# Reading a nanobody interface on a BLUF domain protein

Target, BLUF domain-containing protein: MDASKPRLCRLIYFSSVSSHLQESDLDDILAESIKRNERDGITGLLAYDEFNFMQVLEGEEDAVNRLYLGITADPRHQDVRLIQYEQIDHCQFDDWAMALAKLPEVPGNYINKLYGGFKPQLFSTRDALIYFNFLRNYLKRAA

Starting nanobody, numbered sequentially along the chain: QVQLQESGGGLVQPGGSLRLSCAASGTQYGFLYMGWYRQAPGKERELVASITKSGRTDYAESVEGRFTISRDNVKNTLYLQMNSLKPEDTAMYYCRDMATRSWGQGTQVTVSS

Predicted complex (target, then binder):
């Protein structure tokens, strides 16, 4: 019996954009993510280029899990791979419902230099966290 | 930093019209999802209308058919055309960038006979 019932989690995943998508479909995927995050109290960051998404999501465990399952079932996402799932005491990426970082428009960071570009399919859990911490700090200051 | 500046509010009679504008700047991704909210005295802020960059819209039931949300992606300006205004539409109206959870300062709309 717990008065504060909600458990928080952080989820990081990578996916590819389906080759059948138009530019307006990509905009719609991103807008739908923002809408769901606002509705469900989820926060996070999305790094992407023309072909790849890498996203961190934080919030109540049931809401985040339901969102992730929807992503894996969505035919617009291909090759979905979970990078991290962790129960957390507090959110680290909670300034935004979904802040967006379109590559290469964001300056390169240490991880980009290590891999020769944005290559989320190669990132370890540690790489992804370093990447998102860089993005959070960059987006706060650039804003 | 995202900057949102509303304008176009005022006092109108019931049945009148107003057009609200919101000038937006400071994002590197082009404001993918934006909305208009309103807050009447003593009430919570409520979503009135929303629009994606591609032009897909949603409206609250209370305003559907009377209000039209639109945007100019070149000027980064969000609009709300409000027709057939009723006293219950009286509120402070806010522009919001949904991704960054950023708010404008608001513009007052008062509908009174």
């Amino acid at each position: 019996m717990d008065a504060s019932k909600p458990r928080l989690c952080r989820l990081i995943y990578f996916s590819s954009v389906s080759s059948h998508l138009q530019e307006s479909d990509l905009d719609d995927i991103l807008a739908e993510s923002i809408k769901r995050n606002e509705r469900d109290g989820i926060t996070g960051l999305l790094a992407y280029d023309e072909f790849n998404f890498m996203q961190v999501l934080e919030g109540e465990e049931d809401a985040v899990n339901r969102l992730y399952l929807g992503i894996t079932a969505d035919p617009r996402h291909q090759d979905v791979r979970l990078i991290q799932y962790e129960q957390i005491d507090h959110c680290q990426f909670d300034d935004w419902a979904m802040a967006l970082a379109k590559l290469p428009e964001v300056p390169g960071n240490y991880i980009n230099k290590l891999y020769g570009g944005f290559k989320p399919q190669l990132f370890s859990t540690r790489d992804a966290l370093i990447y998102f911490n860089f993005l959070r700090n960059y987006l706060k200051r650039a804003a | 930093q995202v900057q949102l500046q509303e304008s176009g509010g005022g006092l109108v009679q019931p049945g009148g019209s107003l057009r609200l504008s919101c000038a937006a700047s400071g994002t590197q991704y082009g404001f993918l999802y934006m909305g208009w909210y309103r807050q009447a005295p003593g009430k919570e802020r409520e979503l009135v209308a929303s629009i994606t960059k591609s032009g897909r819209t949603d409206y609250a039931e209370s305003v559907e058919g009377r209000f039209t949300i639109s945007r100019d992606n070149v000027k980064n300006t969000l609009y709300l055309q409000m027709n057939s205004l009723k006293p219950e539409d009286t509120a402070m109206y806010y522009c919001r960038d949904m991704a960054t959870r950023s708010w404008g300062q608001g513009t007052q709309v008062t509908v009174s006979s």

Every structure and every verdict on binding below was computed, and none has been tested at the bench.

## CDR1 and CDR3 against the target's helices

If the substitution leucine 32 to isoleucine were made in the starting design, binding would probably be improved. Leu32, in the binder's CDR1, lay against the target's Asp27, Leu30, Ile34 and Leu100. Ile32 kept the first three, gave up Leu100 and gained Ala31. An equally greasy but differently branched side chain perhaps suited this nonpolar helical surface better. Isoleucine 32 entered the working design.

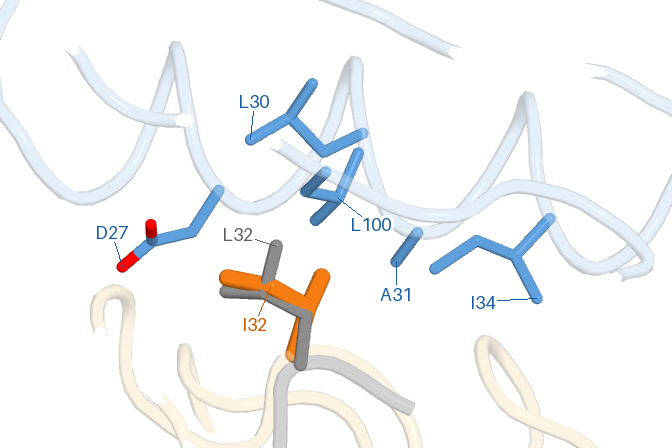
Leucine 32 (gray) to isoleucine (orange) in the binder, beside Asp27, Leu30, Ala31, Ile34 and Leu100 of the target (blue). Dashes in these pictures mark polar contacts in a single prediction; only those that persist from model to model count as bonds in the text.

From what the model said, methionine 98 to serine in CDR3 likely diminished binding. The binder's Met98 had only brushed the target's Ile34, Glu38 and Ala97, and the new serine could not be placed reliably. Serine is smaller and more polar, but such light contacts do little to explain the loss. The working design kept Met98.

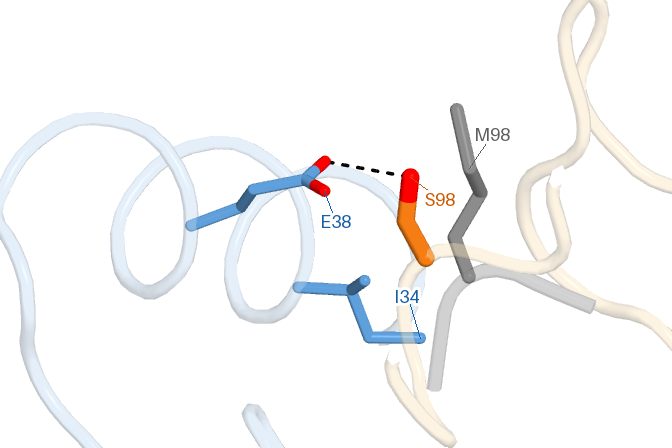
Methionine 98 to serine in the binder, near the target's Ile34 and Glu38.

## CDR2 opposite Asp28

Introducing serine 54 to aspartate into the binder was predicted to lower its affinity for the target by a wide margin. Ser54, in CDR2, had hydrogen-bonded to the target's Asp28. The model gave no dependable position for the replacement, but an aspartate here would probably set one negative charge against another. Ser54 stayed in the working design.

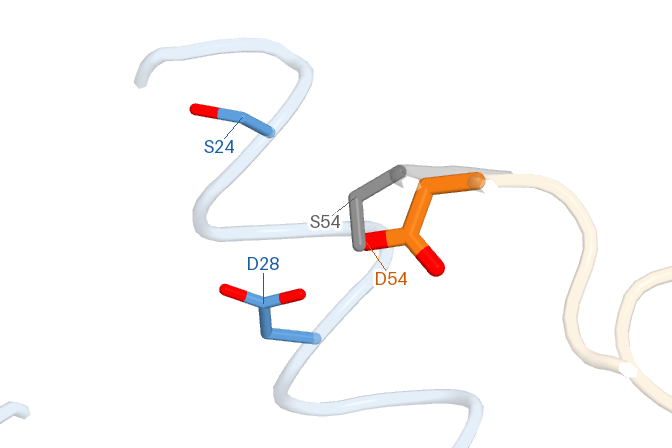
Serine 54 to aspartate in the binder, near the target's Ser24 and Asp28.

## Changes spread across the loops

Were the binder to take on glutamine 28 to leucine, methionine 98 to tyrosine and arginine 101 to isoleucine together, the expected result would be a large loss of binding. Gln28 had hydrogen-bonded to the target's Tyr138, and Met98 had made only light contacts. Arg101 had formed a salt bridge with Glu38 and rested against Trp96 and Ala97. Isoleucine cannot replace that positive charge, which may have contributed, but this design could not separate the three effects. The working design was unchanged.

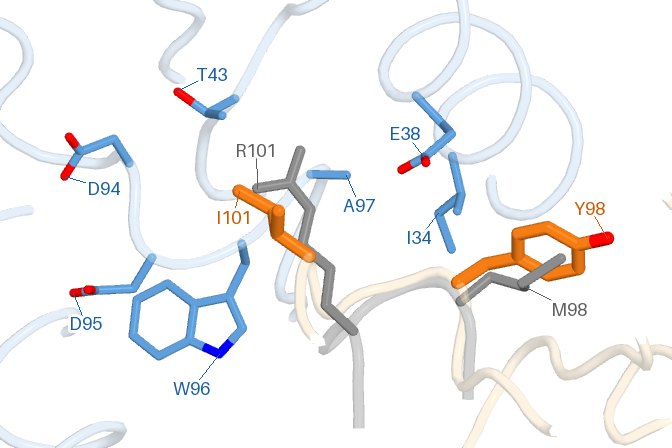
Arginine 101 to isoleucine and methionine 98 to tyrosine in the binder, with the target's Ile34, Glu38, Thr43, Asp94, Asp95, Trp96 and Ala97.

If lysine 53 to arginine and methionine 98 to serine were made together, binding would probably be compromised. Lys53, in CDR2, had sat against the target's Asp27, and arginine would preserve its positive charge. Serine 98 had already been predicted to weaken binding by itself, so it may account for this result too, though neither new side chain was placed with confidence. Neither substitution was kept.

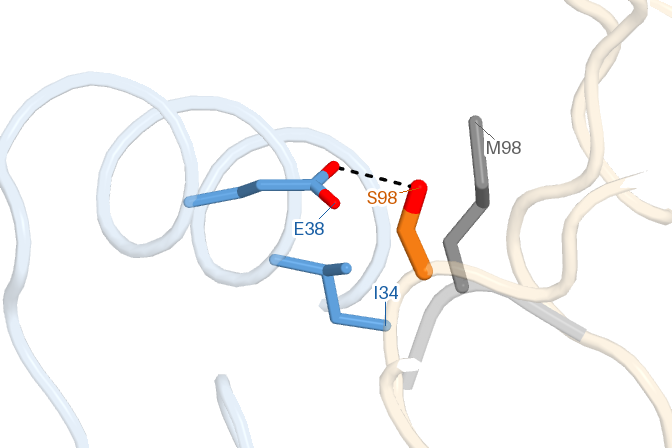
Methionine 98 to serine in the binder, near the target's Ile34 and Glu38, from the design that also changed lysine 53.

The next design combined tyrosine 29 to phenylalanine, serine 54 to asparagine, aspartate 58 to tryptophan and arginine 96 to lysine. From what the model said, the set likely diminished binding severely. Tyr29 had touched the target's Leu100, Ser54 had bonded to Asp28, Asp58 had paired with Lys35, and Arg96 had paired with Glu38. Tryptophan has no negative charge to offer Lys35, a plausible part of the problem, but the four effects remained entangled. The working design stood.

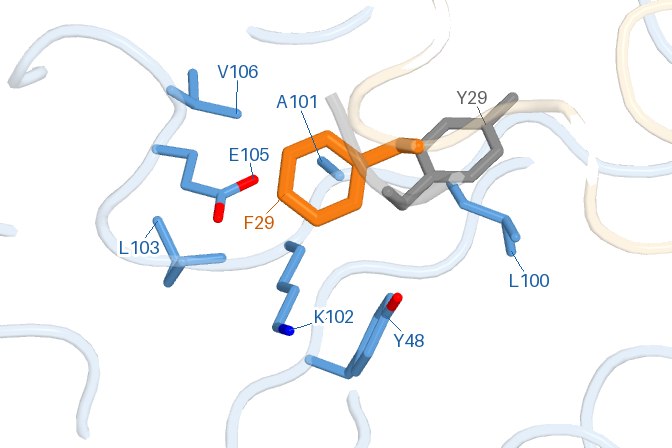
Tyrosine 29 to phenylalanine, with the variant laid onto the earlier design's pose, near the target's Tyr48, Leu100, Ala101, Lys102, Leu103, Glu105 and Val106.

## Arg101 and the neighboring charge pairs

Introducing arginine 101 to glycine into the binder was predicted to lower its affinity for the target greatly. This single substitution isolated the position. Arg101 had paired with the target's Glu38 and lain against Trp96 and Ala97. Glycine has no side chain with which to do either, which probably explains much of the loss. Arg101 remained in the working design.

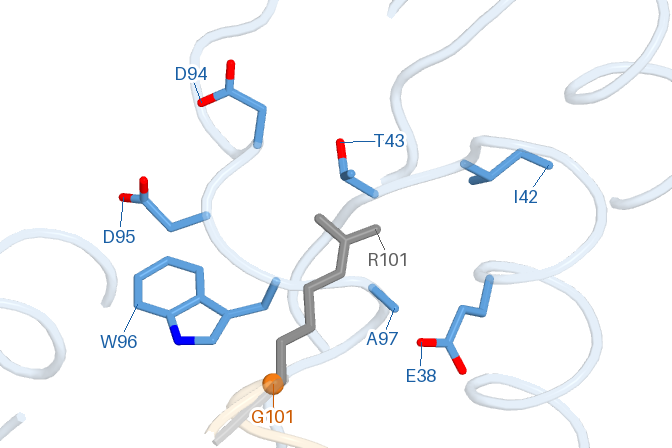
Arginine 101 to glycine in the binder, with the target's Glu38, Ile42, Thr43, Asp94, Asp95, Trp96 and Ala97.

Were the binder to take on arginine 56 to lysine, aspartate 58 to glutamate and threonine 100 to serine, the expected result would be an improvement in binding. Lys56 kept the salt bridge to the target's Asp28 but lost Arg56's broader packing, while Glu58 kept the one to Lys35. Ser100 touched Asp95 and Trp96 only lightly, where Thr100 had rested against Trp96. Conserving both charges probably preserved those pairings, but the contacts do not show where the gain arose. All three substitutions entered the working design.

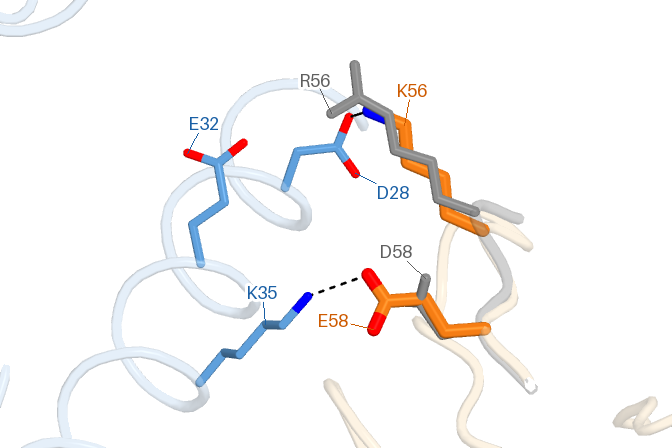
Arginine 56 to lysine and aspartate 58 to glutamate in the binder, near the target's Asp28, Glu32 and Lys35.

## CDR1 and its hydrophobic neighbors

If isoleucine 32 to threonine and alanine 99 to leucine were made together, binding would probably be badly compromised. The binder's Ile32 had covered the target's Leu30, Ala31 and Ile34. Its Ala99 had lain against Ile34 and formed a backbone-to-backbone hydrogen bond with Ala97. Threonine is more polar than isoleucine and may suit the greasy patch less well, but the pair cannot show which change did the harm. The working design kept Ile32 and Ala99.

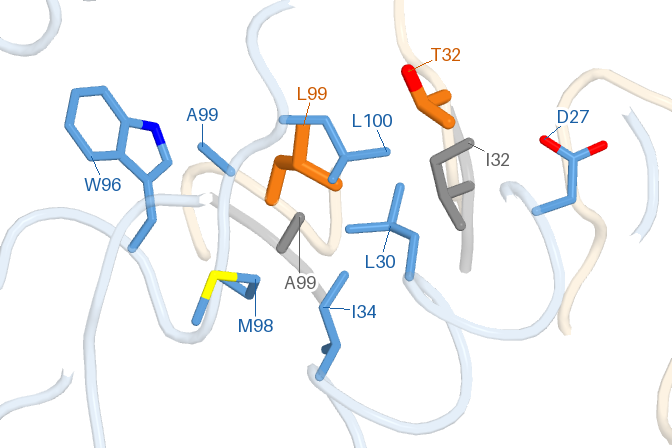
Alanine 99 to leucine and isoleucine 32 to threonine in the binder, with the target's Asp27, Leu30, Ile34, Trp96, Met98, Ala99 and Leu100.

From what the model said, tyrosine 33 to leucine in CDR1 likely diminished binding. Tyr33 had rested against the target's Ala31, Ile34 and Lys35; Leu33 kept the latter two and lost Ala31. Leucine is smaller and lacks the aromatic ring, but one missing contact does not establish the cause. Tyr33 was retained.

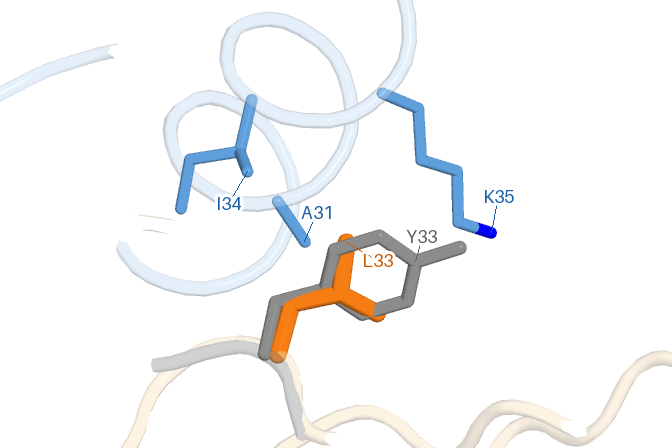
Tyrosine 33 to leucine in the binder, beside the target's Ala31, Ile34 and Lys35.

Introducing tyrosine 29 to asparagine into the binder was predicted to keep its affinity for the target about the same. Tyr29 had reached the target's Leu100, Ala101 and Lys102, whereas Asn29 met only Leu100. Arg101's salt bridge with Glu38 also disappeared. Those lost contacts perhaps contributed little, or were offset in ways the contacts do not reveal. The working design kept Tyr29.

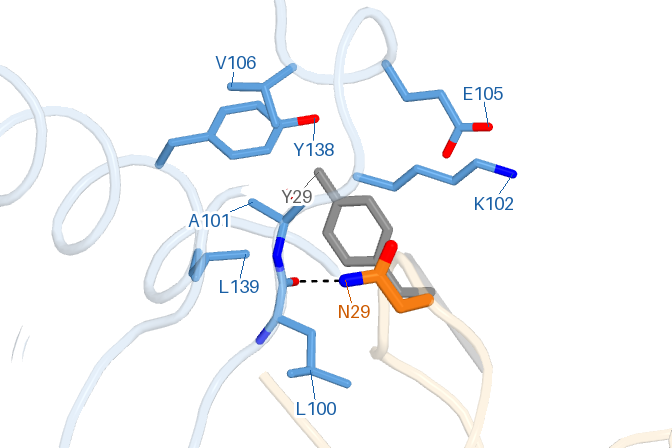
Tyrosine 29 to asparagine in the binder, with the target's Leu100, Ala101, Lys102, Glu105, Val106, Tyr138 and Leu139.

Were the binder to take on tyrosine 33 to methionine, the expected result would be a loss of binding. Met33 met the same three target residues as Tyr33: Ala31, Ile34 and Lys35. The contacts therefore do not explain the decline, though losing an aromatic ring may have mattered. Tyr33 stayed again.

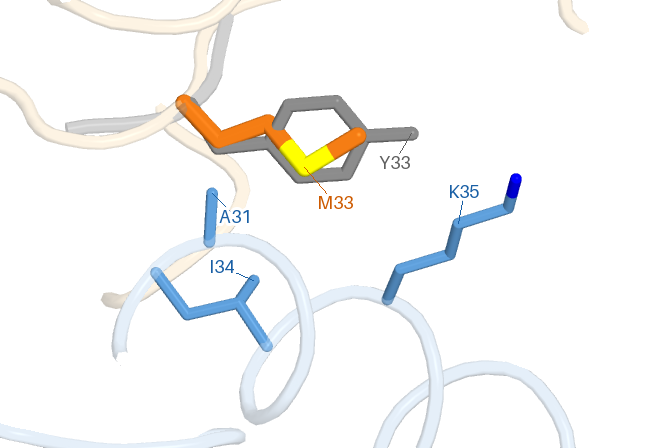
Tyrosine 33 to methionine in the binder, beside the target's Ala31, Ile34 and Lys35.

## Combined changes and the Glu38 contacts

If tyrosine 29 to asparagine, methionine 34 to leucine, threonine 52 to isoleucine and methionine 98 to serine were made together, binding would probably be improved. Asn29 grazed the target's Leu100, and residue 34 had no steady target contact before or after. Ile52 kept Thr52's contact with Ala31 and added Asp28, while Ser98 hydrogen-bonded to Glu38. Arg101 exchanged its salt bridge with Glu38 for a side-chain hydrogen bond to the backbone of Asp94. The larger nonpolar side chain at 52 may have helped, but the gain belongs to the set. All four substitutions joined the working design.

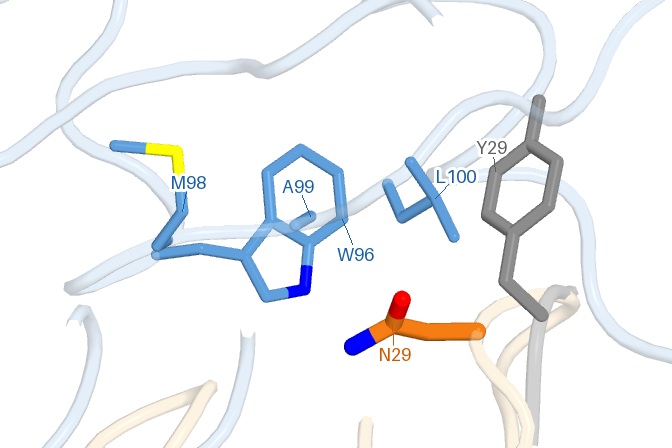
Tyrosine 29 to asparagine, with the old binder laid onto the new pose, near the target's Trp96, Met98, Ala99 and Leu100.

From what the model said, arginine 96 to lysine in CDR3 likely had almost no effect on binding. Both side chains formed a salt bridge with the target's Glu38, presumably because both carry a positive charge. Ser98's hydrogen bond to Glu38 was lost, with no clear change in the overall prediction. The working design retained Arg96.

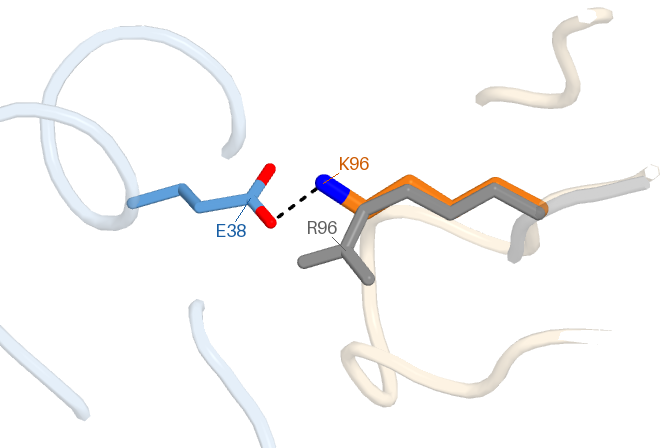
Arginine 96 to lysine in the binder, facing the target's Glu38.

## CDR1 and CDR3 in the altered setting

Introducing glutamine 28 to threonine, asparagine 29 to serine and isoleucine 32 to tyrosine into the binder was predicted to lower its affinity for the target. Thr28 and Ser29 made only light contacts, as their predecessors had. Tyr32 met Asp27, Leu30 and Leu100 and hydrogen-bonded to Tyr48, but lost Ile32's contact with Ile34. The more polar tyrosine may have suited Ile34 less well, although the three changes were not separated. None was carried forward.

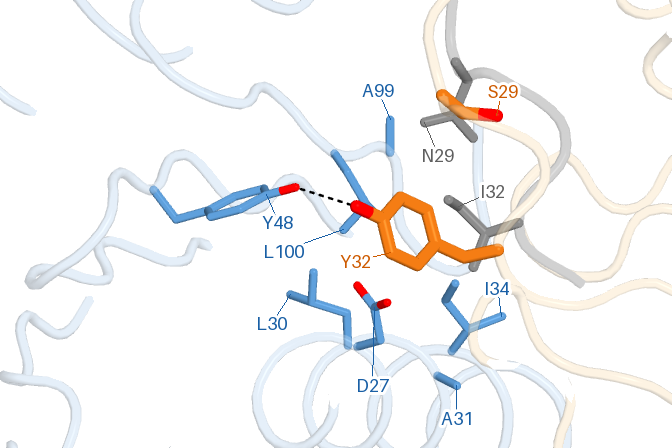
Isoleucine 32 to tyrosine and asparagine 29 to serine in the binder, with the target's Asp27, Leu30, Ala31, Ile34, Tyr48, Ala99 and Leu100.

Were the binder to take on tyrosine 33 to leucine in this newer setting, the expected result would be an improvement in binding. Tyr33 had now been touching the target's Ala31 and Ile34; Leu33 met Ile34 and Lys35. The same substitution had looked unfavorable earlier, so its effect probably depended on the surrounding binder residues, though the contacts do not identify which ones. Leu33 entered the working design.

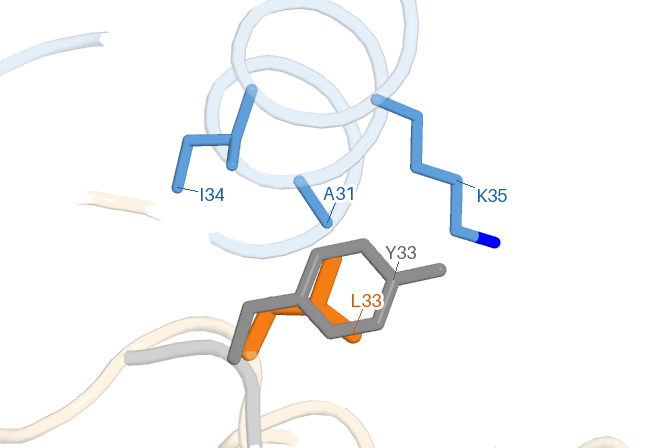
Tyrosine 33 to leucine in the updated binder, beside the target's Ala31, Ile34 and Lys35.

If glutamine 28 to isoleucine and alanine 99 to glutamine were made together, binding would probably be improved. Gln28 had lain against the target's Tyr138, Leu139 and Ala142; Ile28 instead met Trp96, Ala99, Leu139 and Ala143. Gln99 kept Ala99's contact with Ile34 and its backbone-to-backbone bond with Ala97, then added contact with Trp96 and a side-chain hydrogen bond to the backbone of Met98. Nonpolar surface at 28 and hydrogen-bonding capacity at 99 may both have helped, but their shares are unknown. Both substitutions entered the working design.

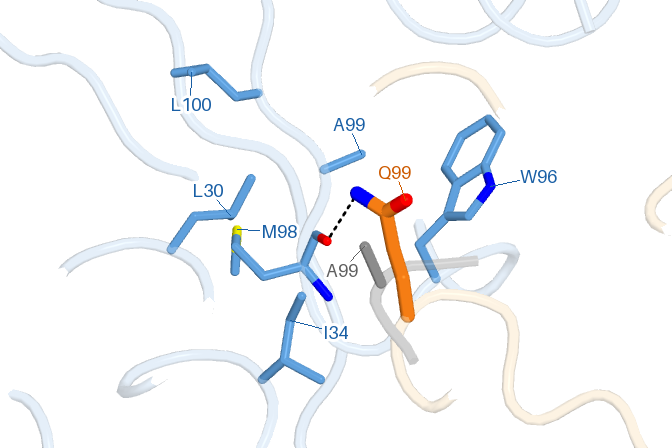
Alanine 99 to glutamine in the binder, with the target's Leu30, Ile34, Trp96, Met98, Ala99 and Leu100.

## The complete interface

That working design was the best overall, with predicted binding far better than the starting nanobody's: QVQLQESGGGLVQPGGSLRLSCAASGTINGFILLGWYRQAPGKERELVASIIKSGKTEYAESVEGRFTISRDNVKNTLYLQMNSLKPEDTAMYYCRDSQSRSWGQGTQVTVSS

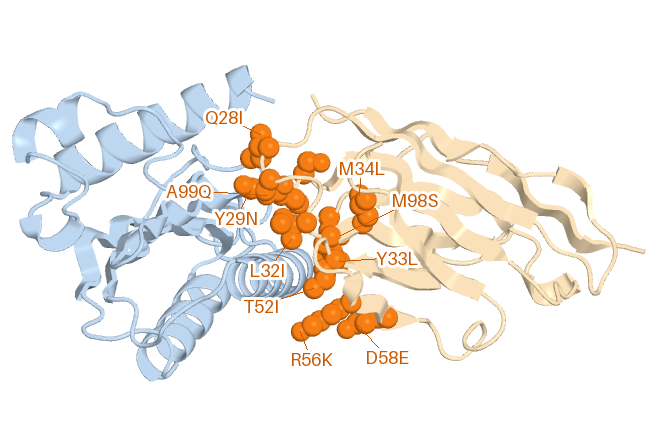
The whole final complex, with the target pale blue, the binder pale orange and the side chains that differ from the start shown as orange spheres.

## What this target wants from a binder

The predictions favor a nonpolar CDR1 surface against the target's helices, with isoleucine at 32 and leucine at 33. The latter helped only in the later setting. Isoleucine at 28 and 52 also appeared in improved combinations, but neither was tested alone, and leucine at 28 belonged to a group that fared much worse.

Charge needs to be matched locally. Ser54 suits Asp28 as a hydrogen-bonding partner, whereas an added acid there is best avoided. An acidic residue at 58 can pair with Lys35, and a basic one at 96 can pair with Glu38. Arg101 should keep a substantial, polar side chain: glycine was strongly unfavorable, yet the salt bridge to Glu38 was not indispensable once arginine could reach the backbone of Asp94.

At 99, glutamine offers both contact and hydrogen bonding, although its benefit was seen only alongside isoleucine 28. Serine at 98 calls for similar caution, since it was unfavorable alone but present in a later improved set. The predictions favor retesting such positions as their surroundings change, and not counting contacts as proof of stronger binding.